# Mutations at the interface between a minibinder and an actinomycete sulfurtransferase

Target sulfurtransferase sequence: MGADALERVAVVVDARAPERFRGEAEPVDPVAGHVPGAVNVDTARNLDNHGHFRGAAELRELYAGVGATEGADVAAYCGSGVTATHDILAMEVAGIHSALFASSWSGWVADPEHPVERG

Starting minibinder sequence: SRKELVEEVAKVFYEEPGLLENFKKIDKVANKYGAPKTKKEYVKMYKDMKKAGVNKKVLKGTQALGLWYNGDLSAKTIKELRKELKKIN

Structure prediction before any mutation:
Amino acid sequence: MGADALERVAVVVDARAPERFRGEAEPVDPVAGHVPGAVNVDTARNLDNHGHFRGAAELRELYAGVGATEGADVAAYCGSGVTATHDILAMEVAGIHSALFASSWSGWVADPEHPVERG
Amino acid sequence: SRKELVEEVAKVFYEEPGLLENFKKIDKVANKYGAPKTKKEYVKMYKDMKKAGVNKKVLKGTQALGLWYNGDLSAKTIKELRKELKKIN
């Protein structure tokens, strides 16, 4: 999906590390922060304490905690559109359909008119 | 179908230890490319992930998801990706 479509999505999931999300570190792109209104679920949170992918019930609870539930209109992004697919997989395991914002943070900040949120 | 592809990739991920380290390697390499725009850029990116030591099963699963969600994949391409995933499962 494109950047214009994100404005119509009820839940936007940022799959990056929390410090990139908050705008405290940005080693890749010239602008730090996240898409306004996005929620953060780092891909590492999909894994349990043993490094295994969590089961459906745990993932459902995790994503419900950020408002991503079955039937919700959900999109995910990351820095470059690759690792966000791991959050999308986790949501599919949980019974939640989501779409990829493929150009992700790098694509978002390439247009200087796009707003940025930090924190 | 999308559901069948997701189930095949999930099976790979549930069976592989060390996912966190592999996800970190994938992310580190992907960030060097930003948002790839061409097939050549995607191919180079995935080659670099392999060279960085990403587990072959995790990498194939990540490629399959990326191709599915990034664009208009033909039914033939999806069928081929599923065959590759089944061979490594």

The site combined hydrophobic target residues, including Leu47, Phe53, Val82 and Leu89, with polar ones such as Thr83, His86 and Glu92. Binder helices 1 and 2 shared the surface around target Phe53, and helix 2 continued past Thr83 toward Val28. The following binder loop lay by target Ser103, helix 3 reached Val82, and helix 4 covered Thr85, Ile88 and Leu100.

All structures and effects on binding were computed rather than measured. Each step mutated the binder and was compared with the current lead, the best design up to that point.

## The helical face around target Phe53 and Val82

Step 1 put histidine in place of Phe23, glutamate in place of Ile26, lysine in place of Ala35 and proline in place of Asn70. Phe23 had rested on target Leu47, Phe53 and His86, and Ala35 on Ser103, while the others were peripheral. Predicted affinity fell steeply, and the binder could not be placed reliably. Making helix 2 less hydrophobic may have contributed, though no mutation could be blamed individually.

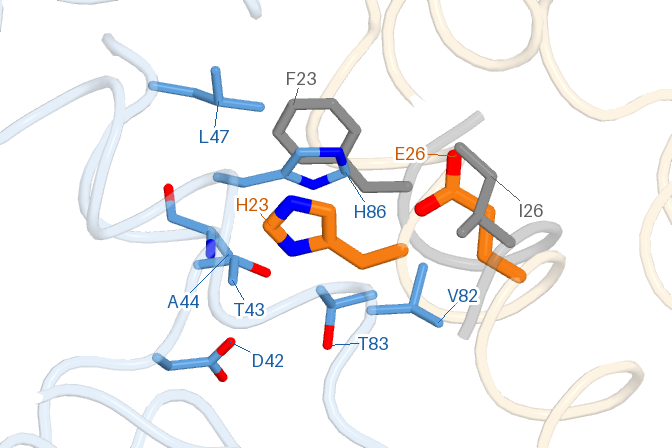
Histidine in place of Phe23 and glutamate in place of Ile26, overlaid on the earlier pose near target Leu47, Val82 and His86, with old side chains gray, new ones orange and target residues blue. These views use one predicted model apiece and draw its polar contacts as dashes; the text goes by what most predictions agree on, which may be fewer bonds.

Step 2 introduced proline in place of Phe13, which had lain against target Phe53, His86 and Leu89. The variant was a much poorer predicted binder, with no dependable pose. Proline probably both removed a broad aromatic surface and distorted helix 1, since it cannot donate a backbone hydrogen bond.

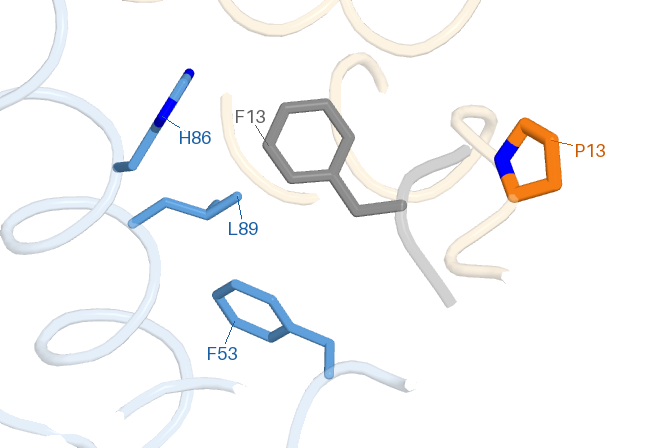
Proline in place of Phe13, overlaid on the earlier pose beside target Phe53, His86 and Leu89.

Step 3 combined aspartate in place of Ala30, glutamate in place of Met45, leucine in place of Met49 and phenylalanine in place of Leu65. Ala30 and Met45 had enclosed target Val82, which Met49 grazed, and Leu65 had met Thr85 and Leu89. This design was predicted to bind far worse, and its position was uncertain. Burying carboxylates around a valine was one plausible cost.

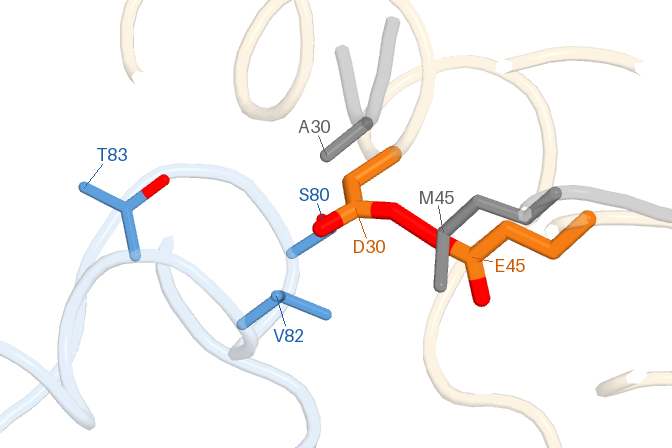
Aspartate in place of Ala30 and glutamate in place of Met45, near target Ser80, Val82 and Thr83.

Step 4 brought valine in place of Ala10, leucine in place of Phe13, glutamate in place of Pro36 and phenylalanine in place of Leu65. Ala10 had skimmed target Leu89 and Val93, and Pro36 Ser80, while Phe13 and Leu65 both pressed on Leu89. Predicted affinity dropped sharply, leaving no credible complex. The mutations around target Leu89 were all nonpolar, so shape may have mattered, although the new charge on the loop could also have contributed.

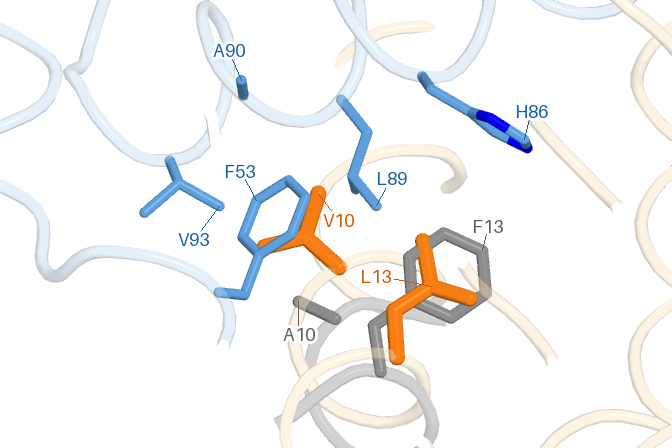
Valine in place of Ala10 and leucine in place of Phe13, overlaid on the earlier pose by target Phe53, Leu89 and Val93.

Step 5 used histidine in place of Arg2, serine in place of both Phe23 and Asp27, and leucine in place of Ala30. Arg2 had formed a salt bridge with target Glu92, Phe23 had covered Leu47, Phe53 and His86, Asp27 had hydrogen-bonded to Thr83, and Ala30 had touched Val82. The result was a far poorer predicted binder without a settled orientation. Among several possible causes, serine would have left much of the phenyl ring's space empty.

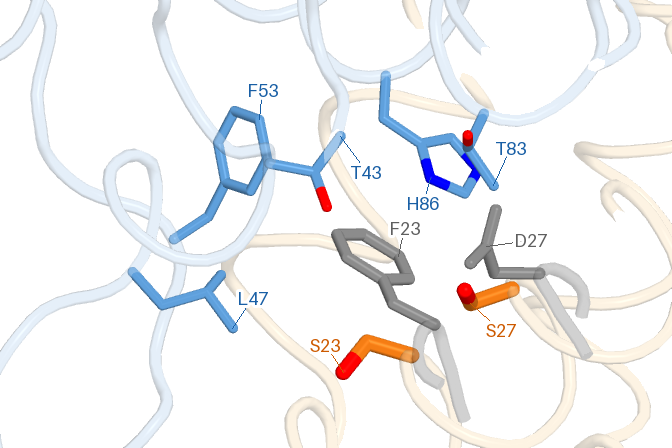
Serine in place of Phe23 and Asp27, overlaid on the earlier pose near target Leu47, Phe53, Thr83 and His86.

## Helix 2 beside target Thr83

Step 6 placed tyrosine in place of Asp27, the binder's hydrogen-bonding partner for target Thr83. Predicted affinity fell. The tyrosine still leaned on target Thr83 but hydrogen-bonded to Thr43, and binder Ala30 lost its contact with Val82. The larger ring may have displaced helix 2 enough to outweigh the new interaction.

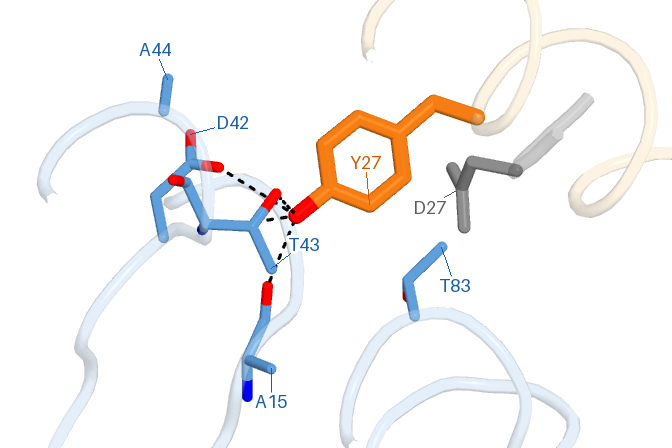
Tyrosine in place of Asp27, with target Thr43, Ala44 and Thr83.

Step 7 tested alanine in place of Ile26, which had only brushed target Val82, Thr83 and His86. The variant was predicted to bind much worse and could not be positioned with confidence. Such slight contacts did not explain the loss, but the isoleucine may have supported neighbouring side chains or the binder's fold.

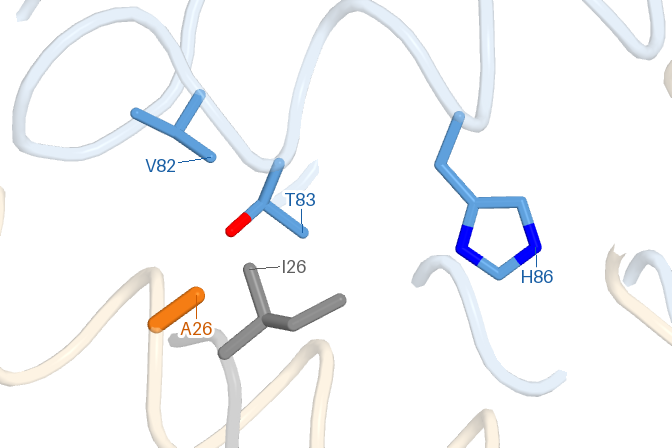
Alanine in place of Ile26, beside target Val82, Thr83 and His86.

Step 8 joined tyrosine in place of Leu19, histidine in place of Asp27, isoleucine in place of Ala30 and phenylalanine in place of Met49. Leu19 had sat on target Leu47 and Phe53, Asp27 on Thr83, and the others on or near Val82. Predicted affinity fell heavily, and no trustworthy pose emerged. Every replacement was bulkier, which suggested crowding without locating it.

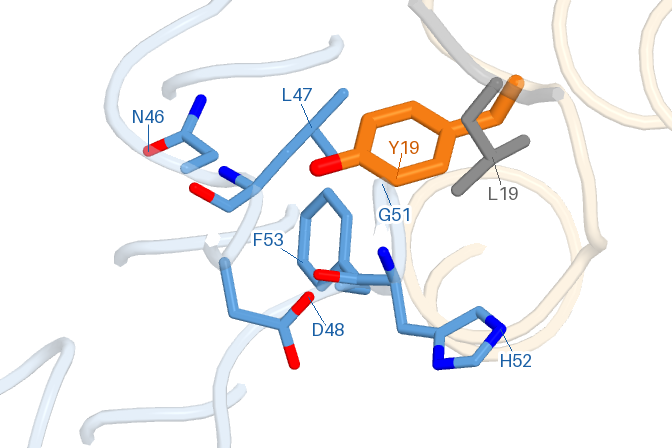
Tyrosine in place of Leu19, overlaid on the earlier pose near target Leu47, His52 and Phe53.

## The loop after helix 2 and the surrounding helices

Step 9 introduced lysine in place of Gly34, a loop residue at the fringe of target Ser80 and Ser106. Predicted affinity rose, and this variant became the current lead. The lysine made only glancing contacts, now including target Val28 and Asp29. Attraction to the aspartate was a possible reason, though no salt bridge was seen at this stage.

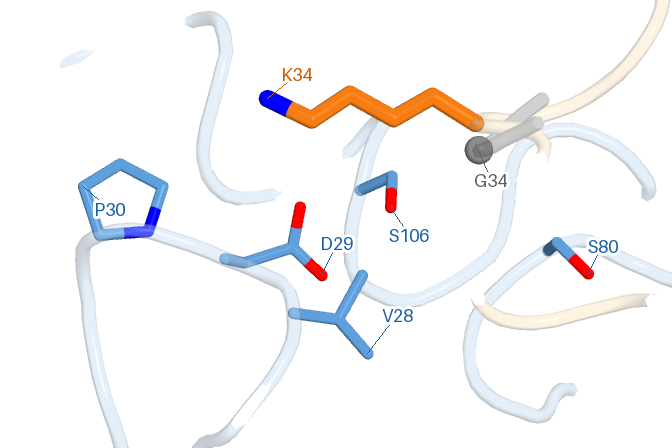
Lysine in place of Gly34, near target Val28, Asp29, Ser80 and Ser106.

Step 10 set leucine in place of Tyr14, which had lain against target Phe53 and Arg54 and hydrogen-bonded to the latter's backbone. This was a poorer predicted binder than the current lead. Leucine retained only target Phe53, and binder Val9 left Leu89, although binder Leu19 gained a backbone hydrogen bond with Gly51. Tyrosine's reach and hydroxyl probably suited this boundary between nonpolar and polar surface.

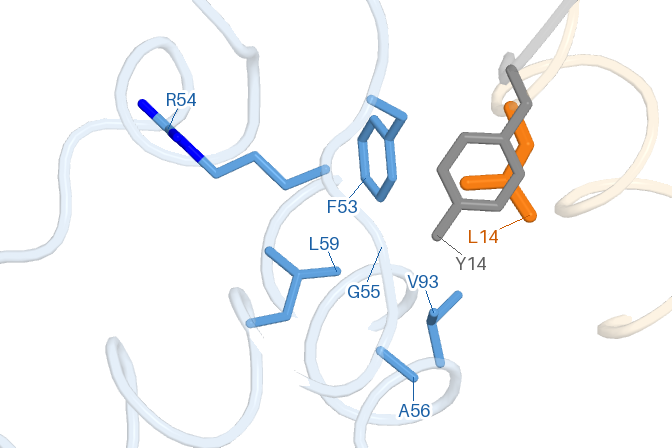
Leucine in place of Tyr14, beside target Phe53, Arg54 and Gly55.

Step 11 put leucine in place of Asp27, which in the current lead touched target Thr83 without the earlier hydrogen bond. The design was predicted to bind far worse, with no reliable placement. Because leucine is close to aspartate in shape, this result and that for tyrosine suggested a preference for a compact polar group.

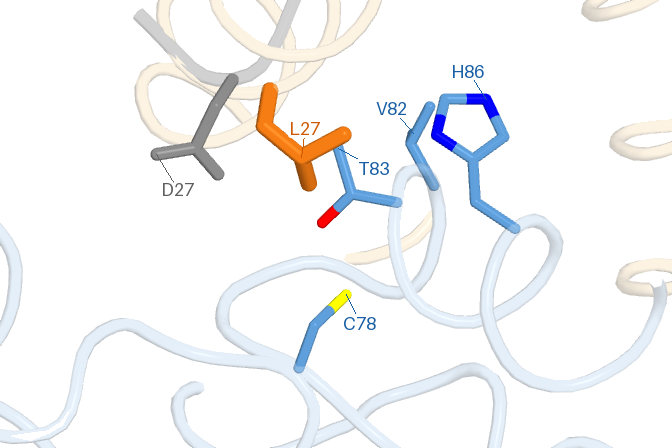
Leucine in place of Asp27, overlaid on the earlier pose near target Val82, Thr83 and His86.

Step 12 comprised threonine in place of Phe13, methionine in place of Ile26, and arginine in place of both Lys34 and Thr62. Phe13 had contacted target Phe53 and Leu89, Thr62 had hydrogen-bonded to His86, and the others had touched lightly. Predicted affinity fell a long way, and the binding mode was unresolved. Losing the phenyl ring or forcing arginine against target His86 could each have contributed.

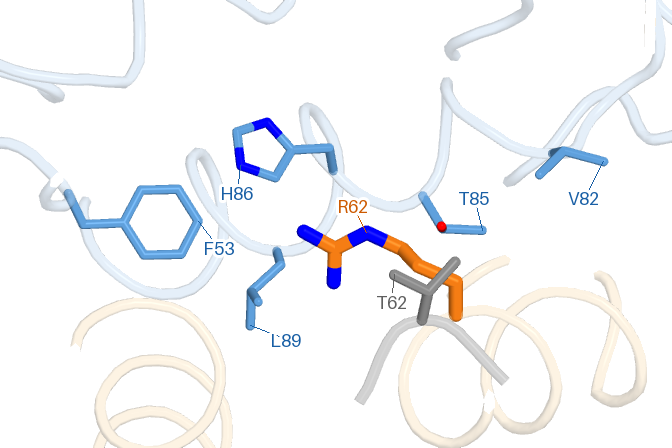
Arginine in place of Thr62, near target Val82, Thr85, His86 and Leu89.

Step 13 brought glutamine in place of Arg2, isoleucine in place of Leu19, and phenylalanine in place of both Leu65 and Tyr69. Respectively, these had engaged target Glu92; Leu47, His52 and Phe53; Thr85 and Leu89; and Ile88 and Leu100. The variant was a much poorer predicted binder and lacked a convincing pose. Phenylalanine at position 65 had also accompanied the losses in steps 3 and 4, but was never tested alone.

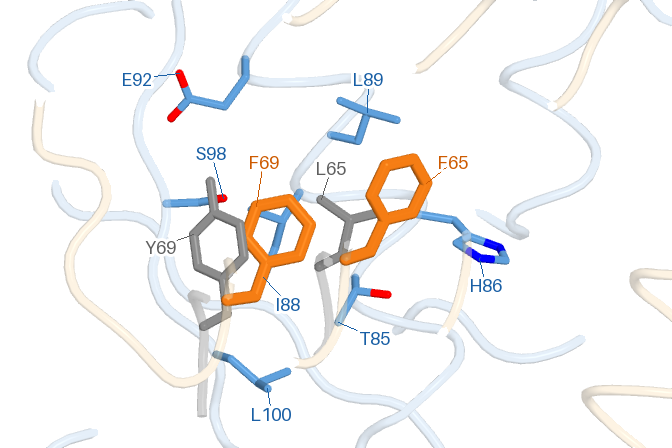
Phenylalanine in place of Leu65 and Tyr69, against target Thr85, Ile88, Leu89 and Leu100.

## The end of helix 2 and the surface around target His86

Step 14 used lysine in place of Asn31, which had hydrogen-bonded to target Arg20 and rested on Val28. The design was predicted to bind worse. Lysine merely grazed those residues, and binder Leu20 lost contact with target Ala44. A positive side chain was probably a poor partner for the arginine.

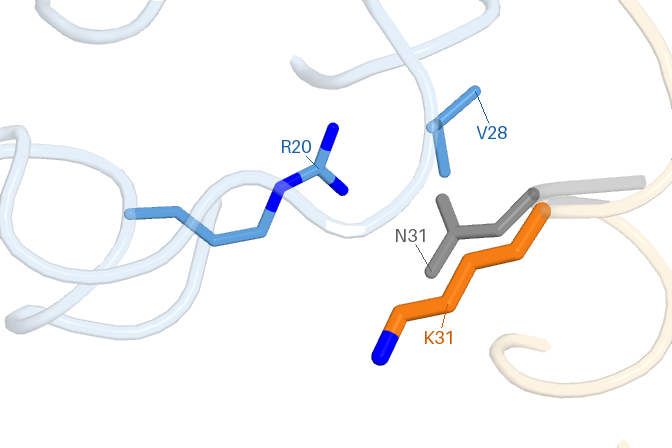
Lysine in place of Asn31, beside target Arg20 and Val28.

Step 15 tried leucine in place of the same Asn31, next to target Arg20 and Val28. Predicted affinity fell sharply. Leucine kept the contact with target Val28 but offered Arg20 no hydrogen bond. Neither replacement could accept such a bond through its side chain, although the contacts did not explain why leucine cost more.

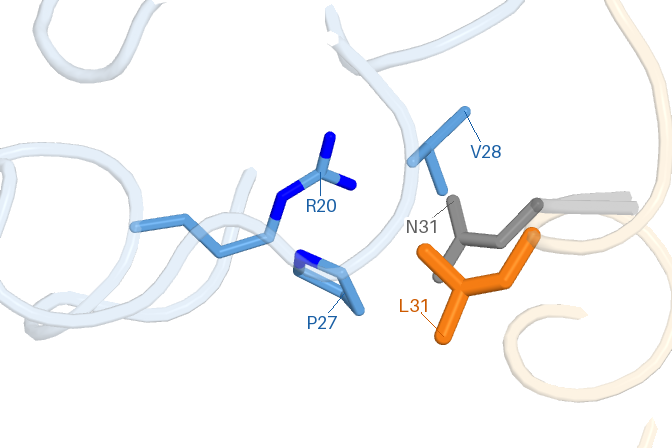
Leucine in place of Asn31, with target Arg20, Pro27 and Val28.

Step 16 introduced glutamate in place of Leu65, which had nestled against target Thr85 and Leu89. A far poorer predicted binder resulted, and its pose was indeterminate. The likely penalty was removing a charged group from water to bury it on a largely nonpolar patch.

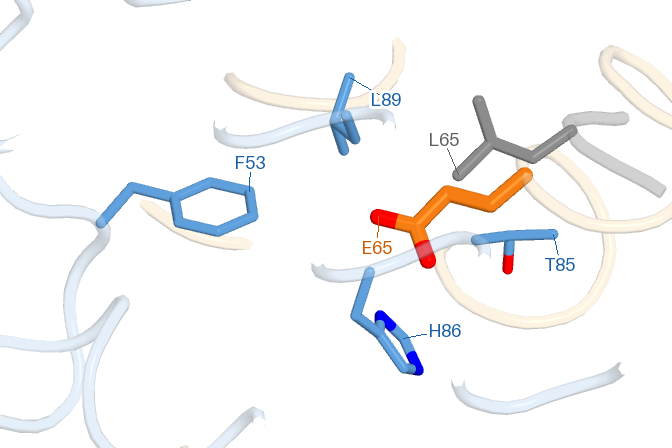
Glutamate in place of Leu65, near target Thr85, His86 and Leu89.

Step 17 combined tryptophan in place of Phe13, tyrosine in place of Asp27, serine in place of Thr62 and glutamine in place of Gly66. The originals had respectively met target Phe53 and Leu89, touched Thr83, hydrogen-bonded to His86 and skirted Thr85. This variant was predicted to bind much worse, with no secure placement. The tyrosine had been unfavourable alone in step 6, and the other mutations may have compounded its effect.

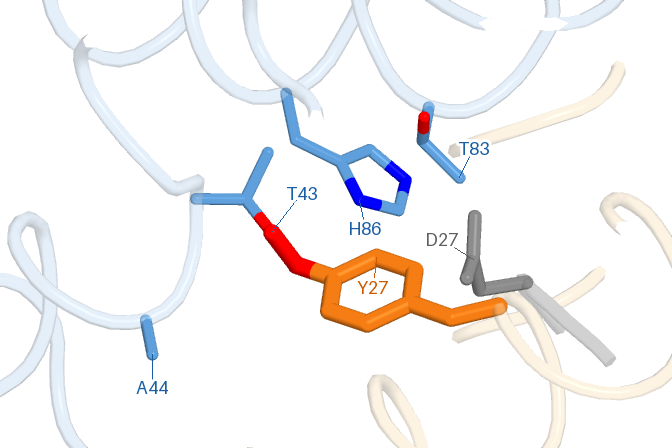
Tyrosine in place of Asp27, near target Thr43, Thr83 and His86.

## The loop beside target Ser103, with helices 3 and 4

Step 18 placed isoleucine in place of Ala35, which had touched target Ser103. Predicted affinity rose greatly, making this the current lead. Isoleucine reached target Ser106 as well, binder Tyr14 gained contact with Gly55, and binder Lys34 formed a salt bridge with Asp29 and a hydrogen bond to the Val28 backbone. The branched side chain may have seated the loop more favourably. Binder Asn31 lost its bond to target Arg20, so that bond was apparently not indispensable.

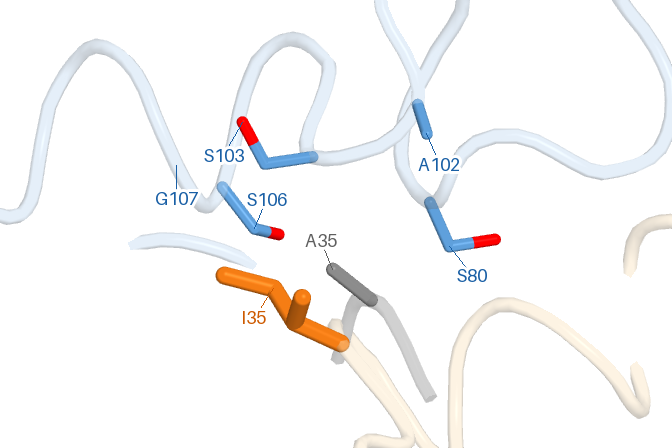
Isoleucine in place of Ala35, near target Ala102, Ser103 and Ser106.

Step 19 restored alanine in place of Ile35 and added phenylalanine in place of Tyr42, isoleucine in place of Gly66 and serine in place of Trp68. Ile35 had contacted target Ser103 and Ser106, Gly66 had lain lightly by Thr85, and the aromatic residues had no persistent target partner. This was a better predicted binder and became the current lead. Ile66 now met target Val82, Ala35 kept only Ser103, Phe42 and Ser68 made no lasting target contact, and binder Arg2 lost its salt bridge to Glu92. Added cover for target Val82 was a plausible benefit, but the mutations were not separated.

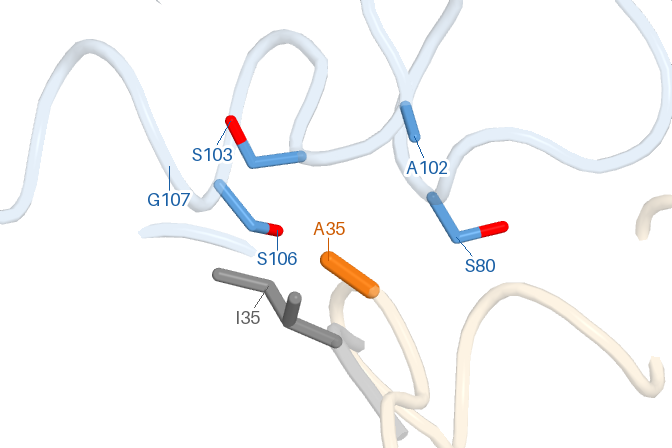
Alanine in place of Ile35, near target Ala102, Ser103 and Ser106.

## The resulting interface

The design from step 19 was the best overall, with a confidently modelled interface and much higher predicted affinity than the starting binder. It carried forward Lys34, Phe42, Ile66 and Ser68.

Final minibinder sequence: SRKELVEEVAKVFYEEPGLLENFKKIDKVANKYKAPKTKKEFVKMYKDMKKAGVNKKVLKGTQALILSYNGDLSAKTIKELRKELKKIN

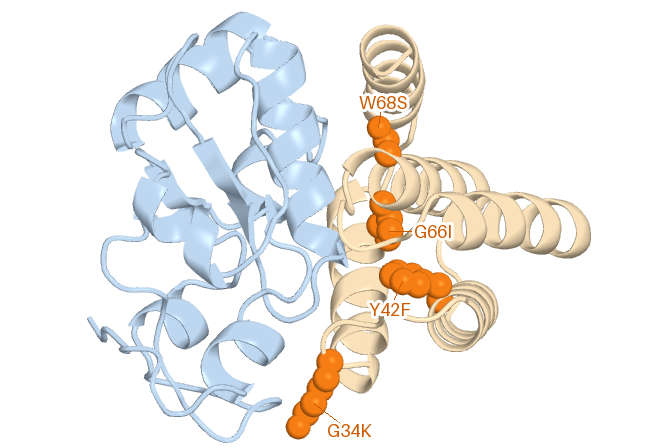
The whole final complex, with the target pale blue, the binder pale orange and the side chains that differed from the start as orange spheres.

The predictions favoured a closely fitted hydrophobic centre. Binder Phe13, Leu19, Phe23 and Leu65 covered the surface formed by target Leu47, Phe53, His86 and Leu89, while binder Ala30, Met45 and Ile66 surrounded target Val82. Single mutations supported keeping Phe13, Leu65 and the lightly contacting Ile26, whereas the evidence for Leu19, Phe23, Ala30 and Met45 came from contacts and combined mutations.

Around that centre, the predictions favoured binder Tyr14 beside target Phe53, compact polar residues at binder positions 27 and 31 facing target Thr83 and Arg20, and lysine at position 34 near target Val28 and Asp29. Binder Thr62 and Tyr69 supplied hydrogen bonds to target His86 and Glu92 in the final model. Isoleucine at position 35 was strongly favoured as a single mutation, but was not tested alongside Ile66.

The predictions argued against proline at position 13, negative charge at 65, truncation of Ile26, and leucine at the polar positions 27 and 31. To a lesser degree, they also disfavoured leucine at 14, tyrosine at 27 and lysine at 31.